User: A phenylalanine on one of the target's helices is ringed by hydrophobic side chains from my 69-residue minibinder. The target is a PYL12-like abscisic acid receptor from Chenopodioideae.

Target: MVLPSIQECSFSVEQAINAPIEVVWSIIREFHNPKAYKMFISSSASRSSSNTLGSLRNITHVTGFPSTTSIERLDDFSDNDHVLAFSIVGGDHSRRLANYQGTISLRDEVKKEKVNVGDRRRTIVTEKYSVDVPRDSTLEETRYLVDTLVGFNLKSLARVAEHTVS

Starting binder: LDIDFDALGGDDARYVVAAIVFYRYFERRPDPDDPEVRREKRNAKEAAREVRDFLIKNGGNPALIRLLD

Structure prediction before any mutation:
Amino acid sequence: MVLPSIQECSFSVEQAINAPIEVVWSIIREFHNPKAYKMFISSSASRSSSNTLGSLRNITHVTGFPSTTSIERLDDFSDNDHVLAFSIVGGDHSRRLANYQGTISLRDEVKKEKVNVGDRRRTIVTEKYSVDVPRDSTLEETRYLVDTLVGFNLKSLARVAEHTVS
Amino acid sequence: LDIDFDALGGDDARYVVAAIVFYRYFERRPDPDDPEVRREKRNAKEAAREVRDFLIKNGGNPALIRLLD
């Protein structure tokens, strides 16, 4: 018997942050401390604090989120390239975020008319994601939800990073 | 959707944002046939009511309160 195909929702969200790339990366690179910027986490726990590929973080979501727990795996990590990729691989998973995969990357945005040594004005953070469209939903509804969730997390990251340098 | 994080405590802000996001997501949808999805929608509505009551009690932003009607 051939199983029905699952529709994939794949898009990206960008956020500009008025902070140097090293400050923004210092927050994102802590794979085992996602509550430092993510909005929907009540607590997290890990067996290790290292950024070893395949390491897991156990997430407890805030009340109001449709799932209580998730287990997330570190899929890719580069301090040099400022890239972190992760997947949701377990937990009592929400139908809303089945097979979620995200890749976060950073780039500098330095304006030419104003250059100071060691003063970086802006970072652009991008999260590219892929997630299953639930059978009770549409591509458009799924994109709206995930863009909103990711958007809140990246705006929170911006606030944390910008307060660190102010 | 514009939320003033500085006006909310840490975990309170997280709860408020989660409740708003999922309440508005489920309210845009037709009533579901699937009992599990109906339960998700009911849970989102209950969380929204609790957040709305919290915001009213604590003098919260009226714009946020209206998002939860």

Expert: That is target F152, part of a nonpolar patch facing the binder's first helix and N-terminal loop, with charged residues around the rim. All structures here are models, and their binding effects are computed rather than measured. Each variant is compared with the parent sequence, the best design so far, which only an improvement replaces.

User: Is the R14K/V37D variant predicted to bind more strongly or more weakly?

Expert: Far more weakly. Binder R14 hydrogen-bonds to the backbone of target K35 and K38, which lysine may do less well. Binder V37 rests against target D136, which could repel an aspartate. The variant has no reliable pose, so both explanations are inferences.

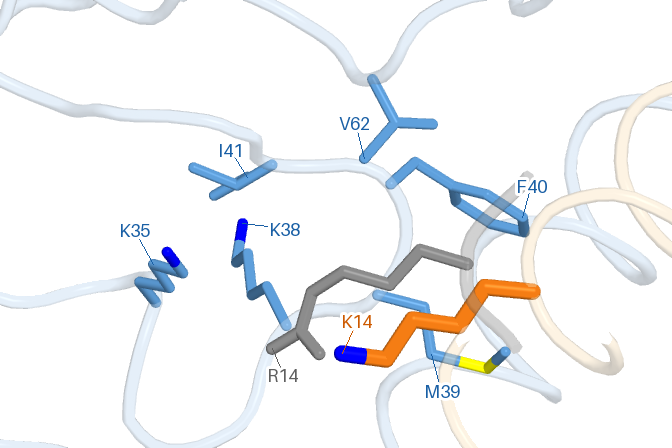
R14K near target K35, K38 and M39, with the old side chain gray, the new one orange and target residues blue. Here and below, any dashes link polar atoms that lie close in one sampled model; only those that persist from model to model count as bonds in the text.

User: Does A13S/R14W/E40Q do anything to binding?

Expert: Yes, it greatly weakens predicted binding, leaving the binder's placement uncertain. Binder A13 only grazes target M39, so likelier causes are the loss of R14's backbone hydrogen bonds and of E40's salt bridge to target R96.

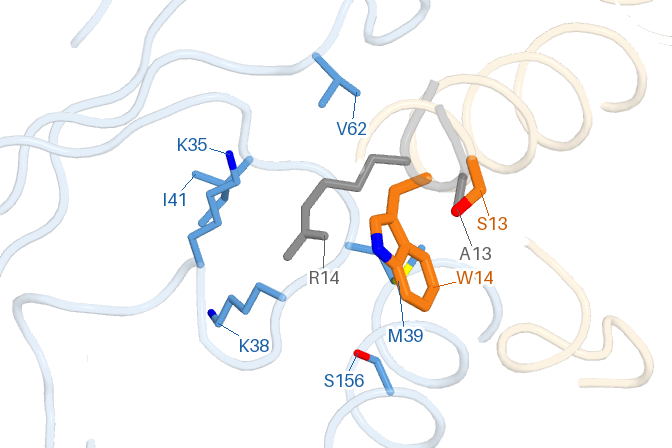
R14W and A13S, overlaid on the parent's pose, near target K35, K38 and M39.

User: Is L1R/D11E/A18S expected to enhance or reduce affinity?

Expert: It is expected to reduce it sharply, and no dependable complex emerges. Binder L1 touches target F152, and A18 sits against target F40 and G64, so polar replacements may suit neither. D11E keeps the charge that pairs with target K35.

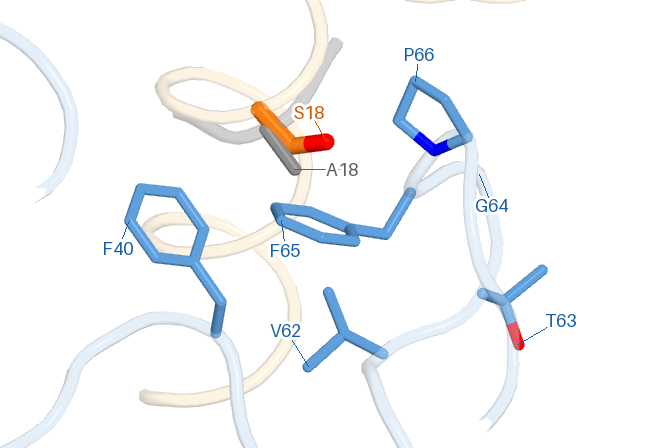
A18S beside target F40, G64 and F65.

User: Does I3W/F5D/Y25M make this a better binder?

Expert: No, a far worse one by prediction, with no trustworthy placement. Binder I3 and F5 both cover target F152, where bulk or charge may fit poorly. Methionine also lacks the hydroxyl that lets Y25 hydrogen-bond to target R96 and S137.

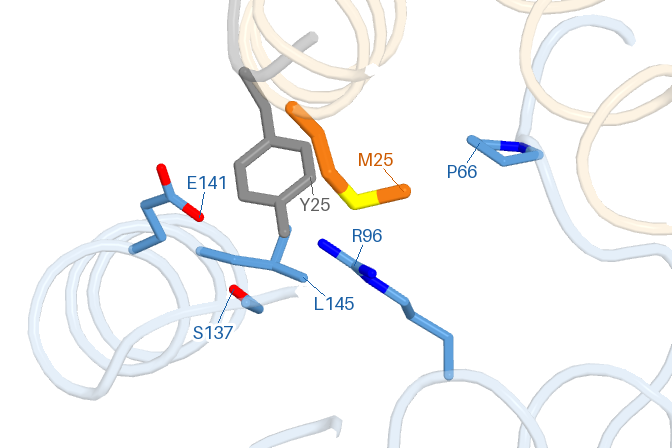
Y25M among target R96, S137, E141 and L145.

User: Is F5L/D11E/D53A stronger or weaker than the parent sequence?

Expert: Stronger, as modelled, and it becomes the parent sequence. Leucine keeps the contacts with target M39, F152 and R159, glutamate keeps the salt bridge to target K35, and position 53 has no steady partner. Binder D6 gains a salt bridge to target R159, while R28 loses its hydrogen bond to target Y144. No single change can take the credit.

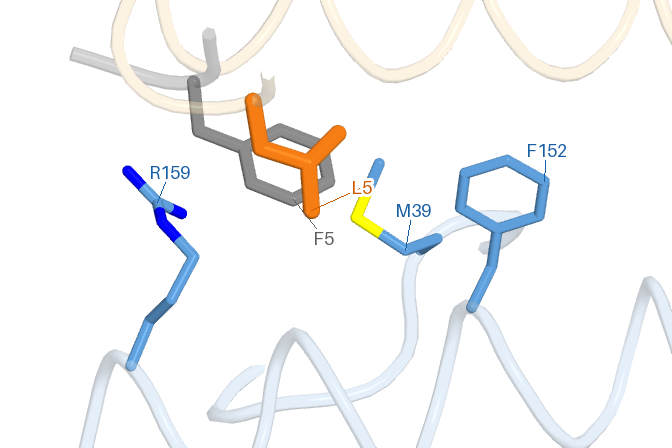
F5L beside target M39, F152 and R159.

User: Does D6Y/V17L/A18Q affect binding at all?

Expert: Yes, computed binding falls steeply, and the pose is unresolved. Tyrosine cannot keep D6's salt bridge to target R159. Binder V17 and A18 both lie against target F40, where larger side chains may crowd the helix.

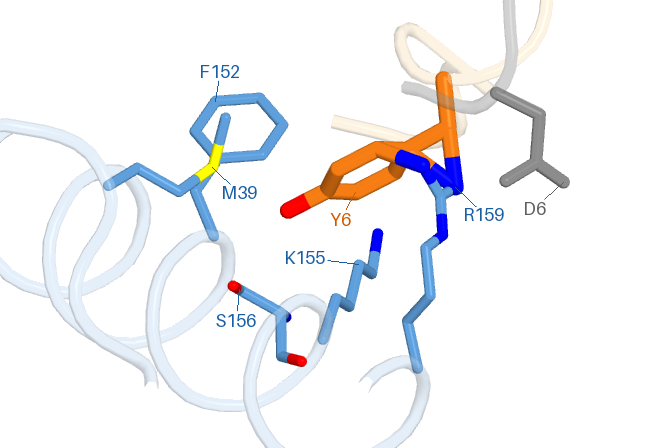
D6Y near target K155, S156 and R159.

User: Should L5F/R14E/F22Y raise or lower affinity?

Expert: It is expected to lower it greatly, with no credible docking. L5F restores the starting residue, but R14E points an acid toward backbone carbonyls that need hydrogen-bond donors. F22Y adds a hydroxyl among nonpolar target F65, P66, L145 and L149. Either could hurt.

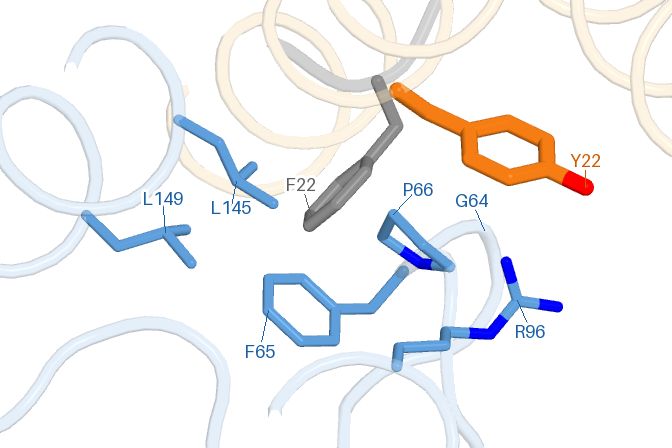
F22Y among target F65, P66, L145 and L149.

User: Is the binder any better with A13L/A18E?

Expert: No, it is predicted to be much worse, and its position is uncertain. Leucine adds bulk near target M39. Glutamate probably struggles where binder A18 meets target F40 and G64, since burying a charge is costly.

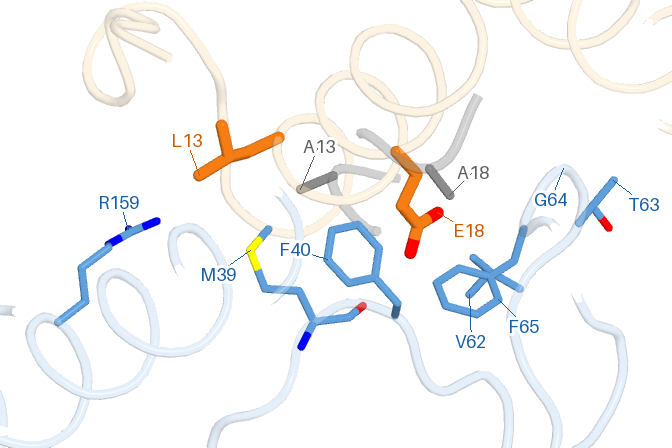
A18E and A13L near target M39, F40 and G64.

User: Does L5D/V21D/E40H give a stronger or weaker binder?

Expert: A far weaker one in the predictions, without a settled pose. Binder L5 and V21 both contact target F152, so the aspartates would face an aromatic ring. Histidine, mostly neutral, is unlikely to preserve E40's salt bridge with target R96.

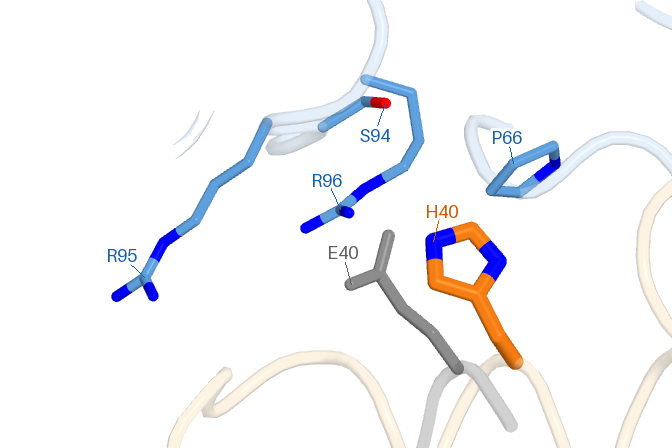
E40H, overlaid on the parent's pose, near target S94, R95 and R96.

User: Does G9S/Y15E do anything to binding?

Expert: Yes, it strengthens predicted binding, and this variant becomes the parent sequence. Binder Y15 simply leans on target T63, whereas glutamate hydrogen-bonds to both its backbone and its side chain. That plausibly outweighs L5 loosening its contacts. Position 9 has no steady partner before or after, though a contribution cannot be excluded.

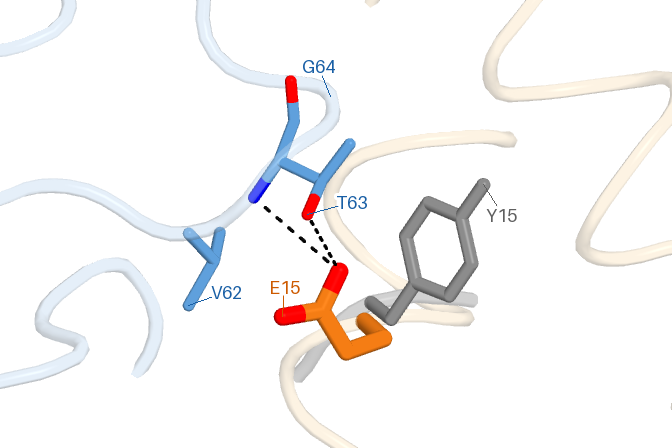
Y15E beside target V62, T63 and G64.

User: Is R14S/F22Y expected to be affinity-enhancing or affinity-reducing?

Expert: Expected to be reducing. Serine bonds to the backbone of target M39 instead of K35 and K38, while binder E11 loses its salt bridge and E15 its hydrogen bonds. Tyrosine keeps F22's packing partners, so the lost polar contacts may matter more.

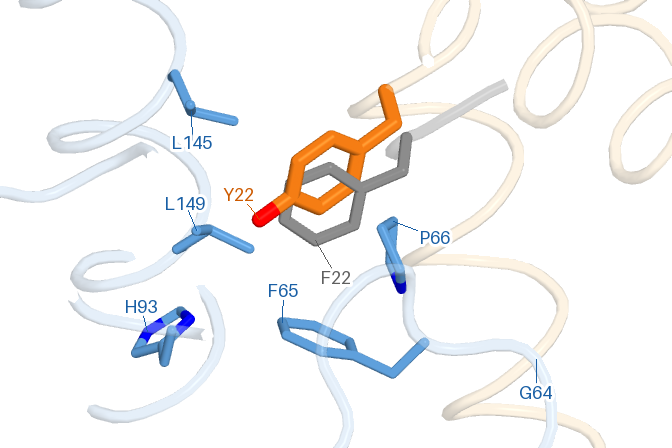
F22Y beside target F65, P66, H93 and L145.

User: Does R14K/F22M/E50K improve the binder?

Expert: No, it is modelled as far worse. Lysine bonds to the backbone of target I41 instead of K35 and K38, and sits near K35's like charge. Methionine keeps target P66 and L145 but misses F65 and L149, suggesting a poorly filled pocket. Binder position 50 makes no steady contact.

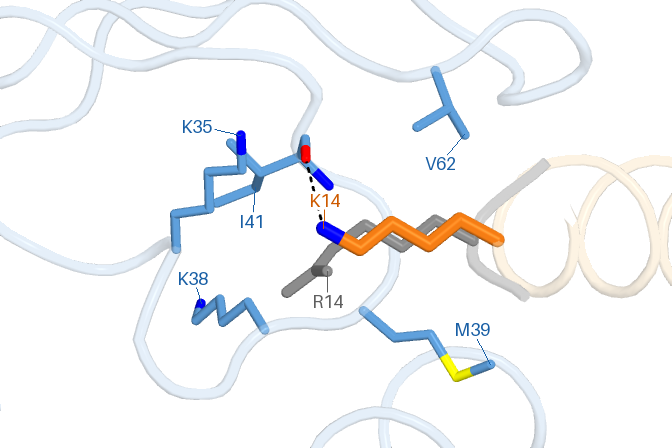
R14K near target K35, M39, I41 and V62.

User: Is S9P/N61P stronger or weaker?

Expert: Neither, it is predicted to be about on par, so the parent sequence stays. Both binder positions lie in loops without steady target contacts. E15 loses its bonds to target T63, perhaps offset by L5 regaining target F152 and R159, and D6 its salt bridge.

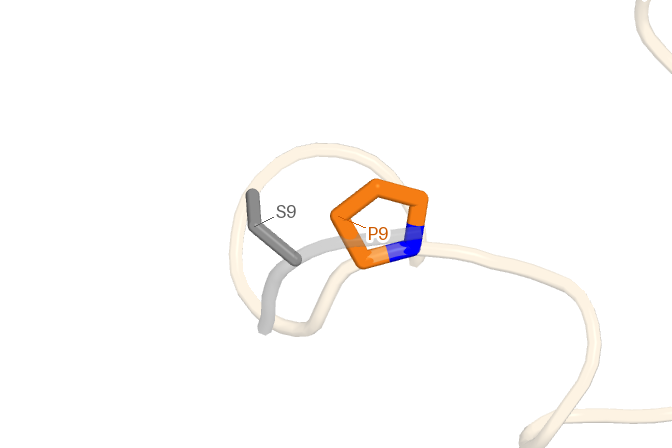
S9P, with no target residue close enough to draw.

User: Does R14Q/V21F/R29F alter binding?

Expert: Yes, it severely weakens computed binding. Glutamine trades R14's usual backbone bonds for one to target F40. F21 reaches target Y144, L145 and L149 but loses F152, as does binder I3. F29 still touches target S137 and E141, but cannot make arginine's hydrogen bonds or its salt bridge to E141.

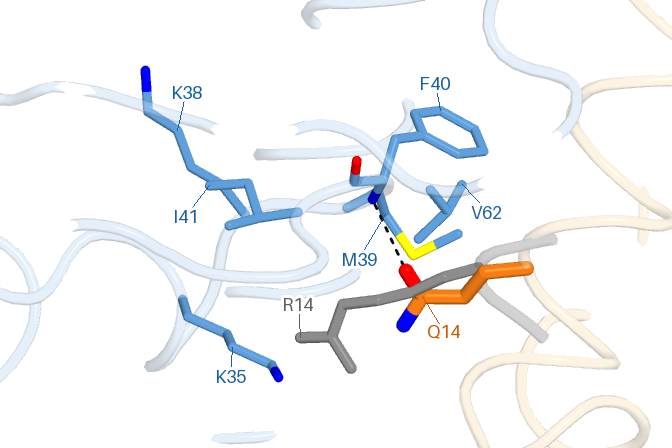
R14Q near target K35, K38, M39 and F40.

User: Would L5M/F22W/E40Y enhance or reduce affinity?

Expert: A large reduction is expected, with no convincing bound arrangement. Binder L5 only brushes the target in this parent. Tryptophan may overfill F22's pocket, and tyrosine removes the charge that pairs E40 with target R96.

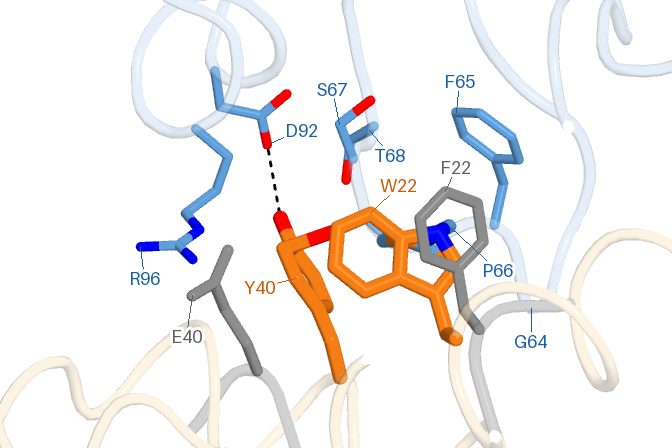
F22W and E40Y near target F65, P66 and R96.

User: Does V21I/F22I make a better binder?

Expert: No, a much worse one by prediction. I21 adds contacts with target F40 and L149, but I22 retains only target P66. A short, branched side chain probably cannot reach as the ring does. Binder R14 and E15 also lose their bonds to the target backbone.

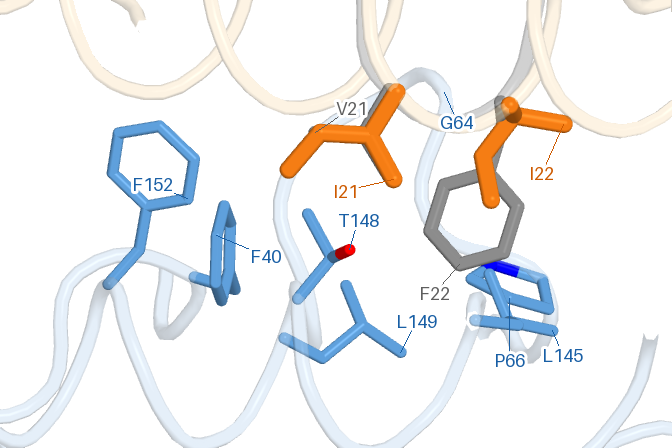
V21I and F22I among target F40, P66, L149 and F152.

User: Is A18V/F26L/R29K a stronger or weaker binder?

Expert: Far weaker, as computed, and it cannot be placed reliably. Valine may crowd target F40 and G64, while lysine may not reproduce R29's network with target D136, S137 and E141. Binder F26 only skims target R96.

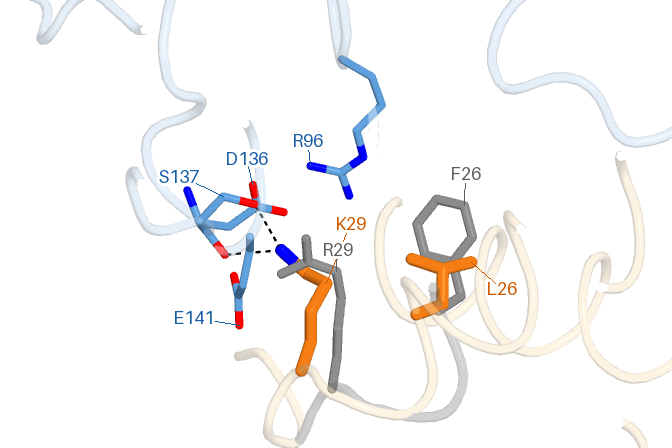
R29K and F26L near target R96, D136, S137 and E141.

User: Does V37K/E50K have any effect on binding?

Expert: Yes, it greatly weakens predicted binding. K37 turns simple packing against target D136 into a salt bridge, and position 50 still has no steady partner. Binder Y25 loses its hydrogen bond to target R96, but other contacts are gained, so the contacts do not explain the drop.

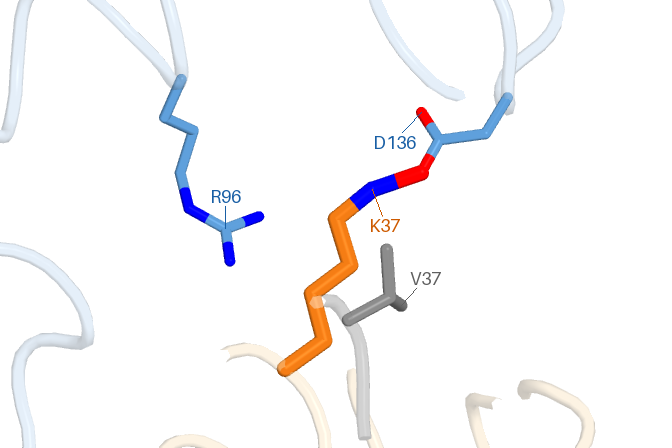
V37K beside target R96 and D136.

User: Which design comes out best overall?

Expert: The one carrying F5L/G9S/D11E/Y15E/D53A, which has a confidently modelled interface and is predicted to bind far better than the start.

Final binder: LDIDLDALSGEDAREVVAAIVFYRYFERRPDPDDPEVRREKRNAKEAAREVRAFLIKNGGNPALIRLLD

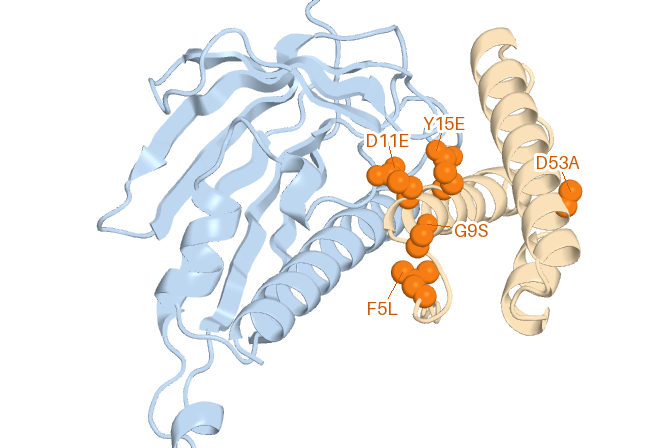
The final complex, with the target pale blue, the binder pale orange and side chains that differ from the start as orange spheres.

User: What does this target want from a binder?

Expert: The predictions favor a closely fitted hydrophobic center: binder L1, I3, V17 and V21 around target F152, a small A18 against target F40 and G64, and phenylalanine at 22 among target F65, P66, L145 and L149.

At the rim, they favor binder R14 bonding to the backbone of target K35 and K38, Y25 against target R96, and R29 engaging target D136, S137 and E141. Glutamates at binder positions 11, 15 and 40 suit target K35, T63 and R96, respectively.

They argue against replacing binder R14, A18 or F22, putting charge in the hydrophobic center, or assuming that a new salt bridge, as at position 37, must help. Because every variant combines changes, each position's preference remains an inference.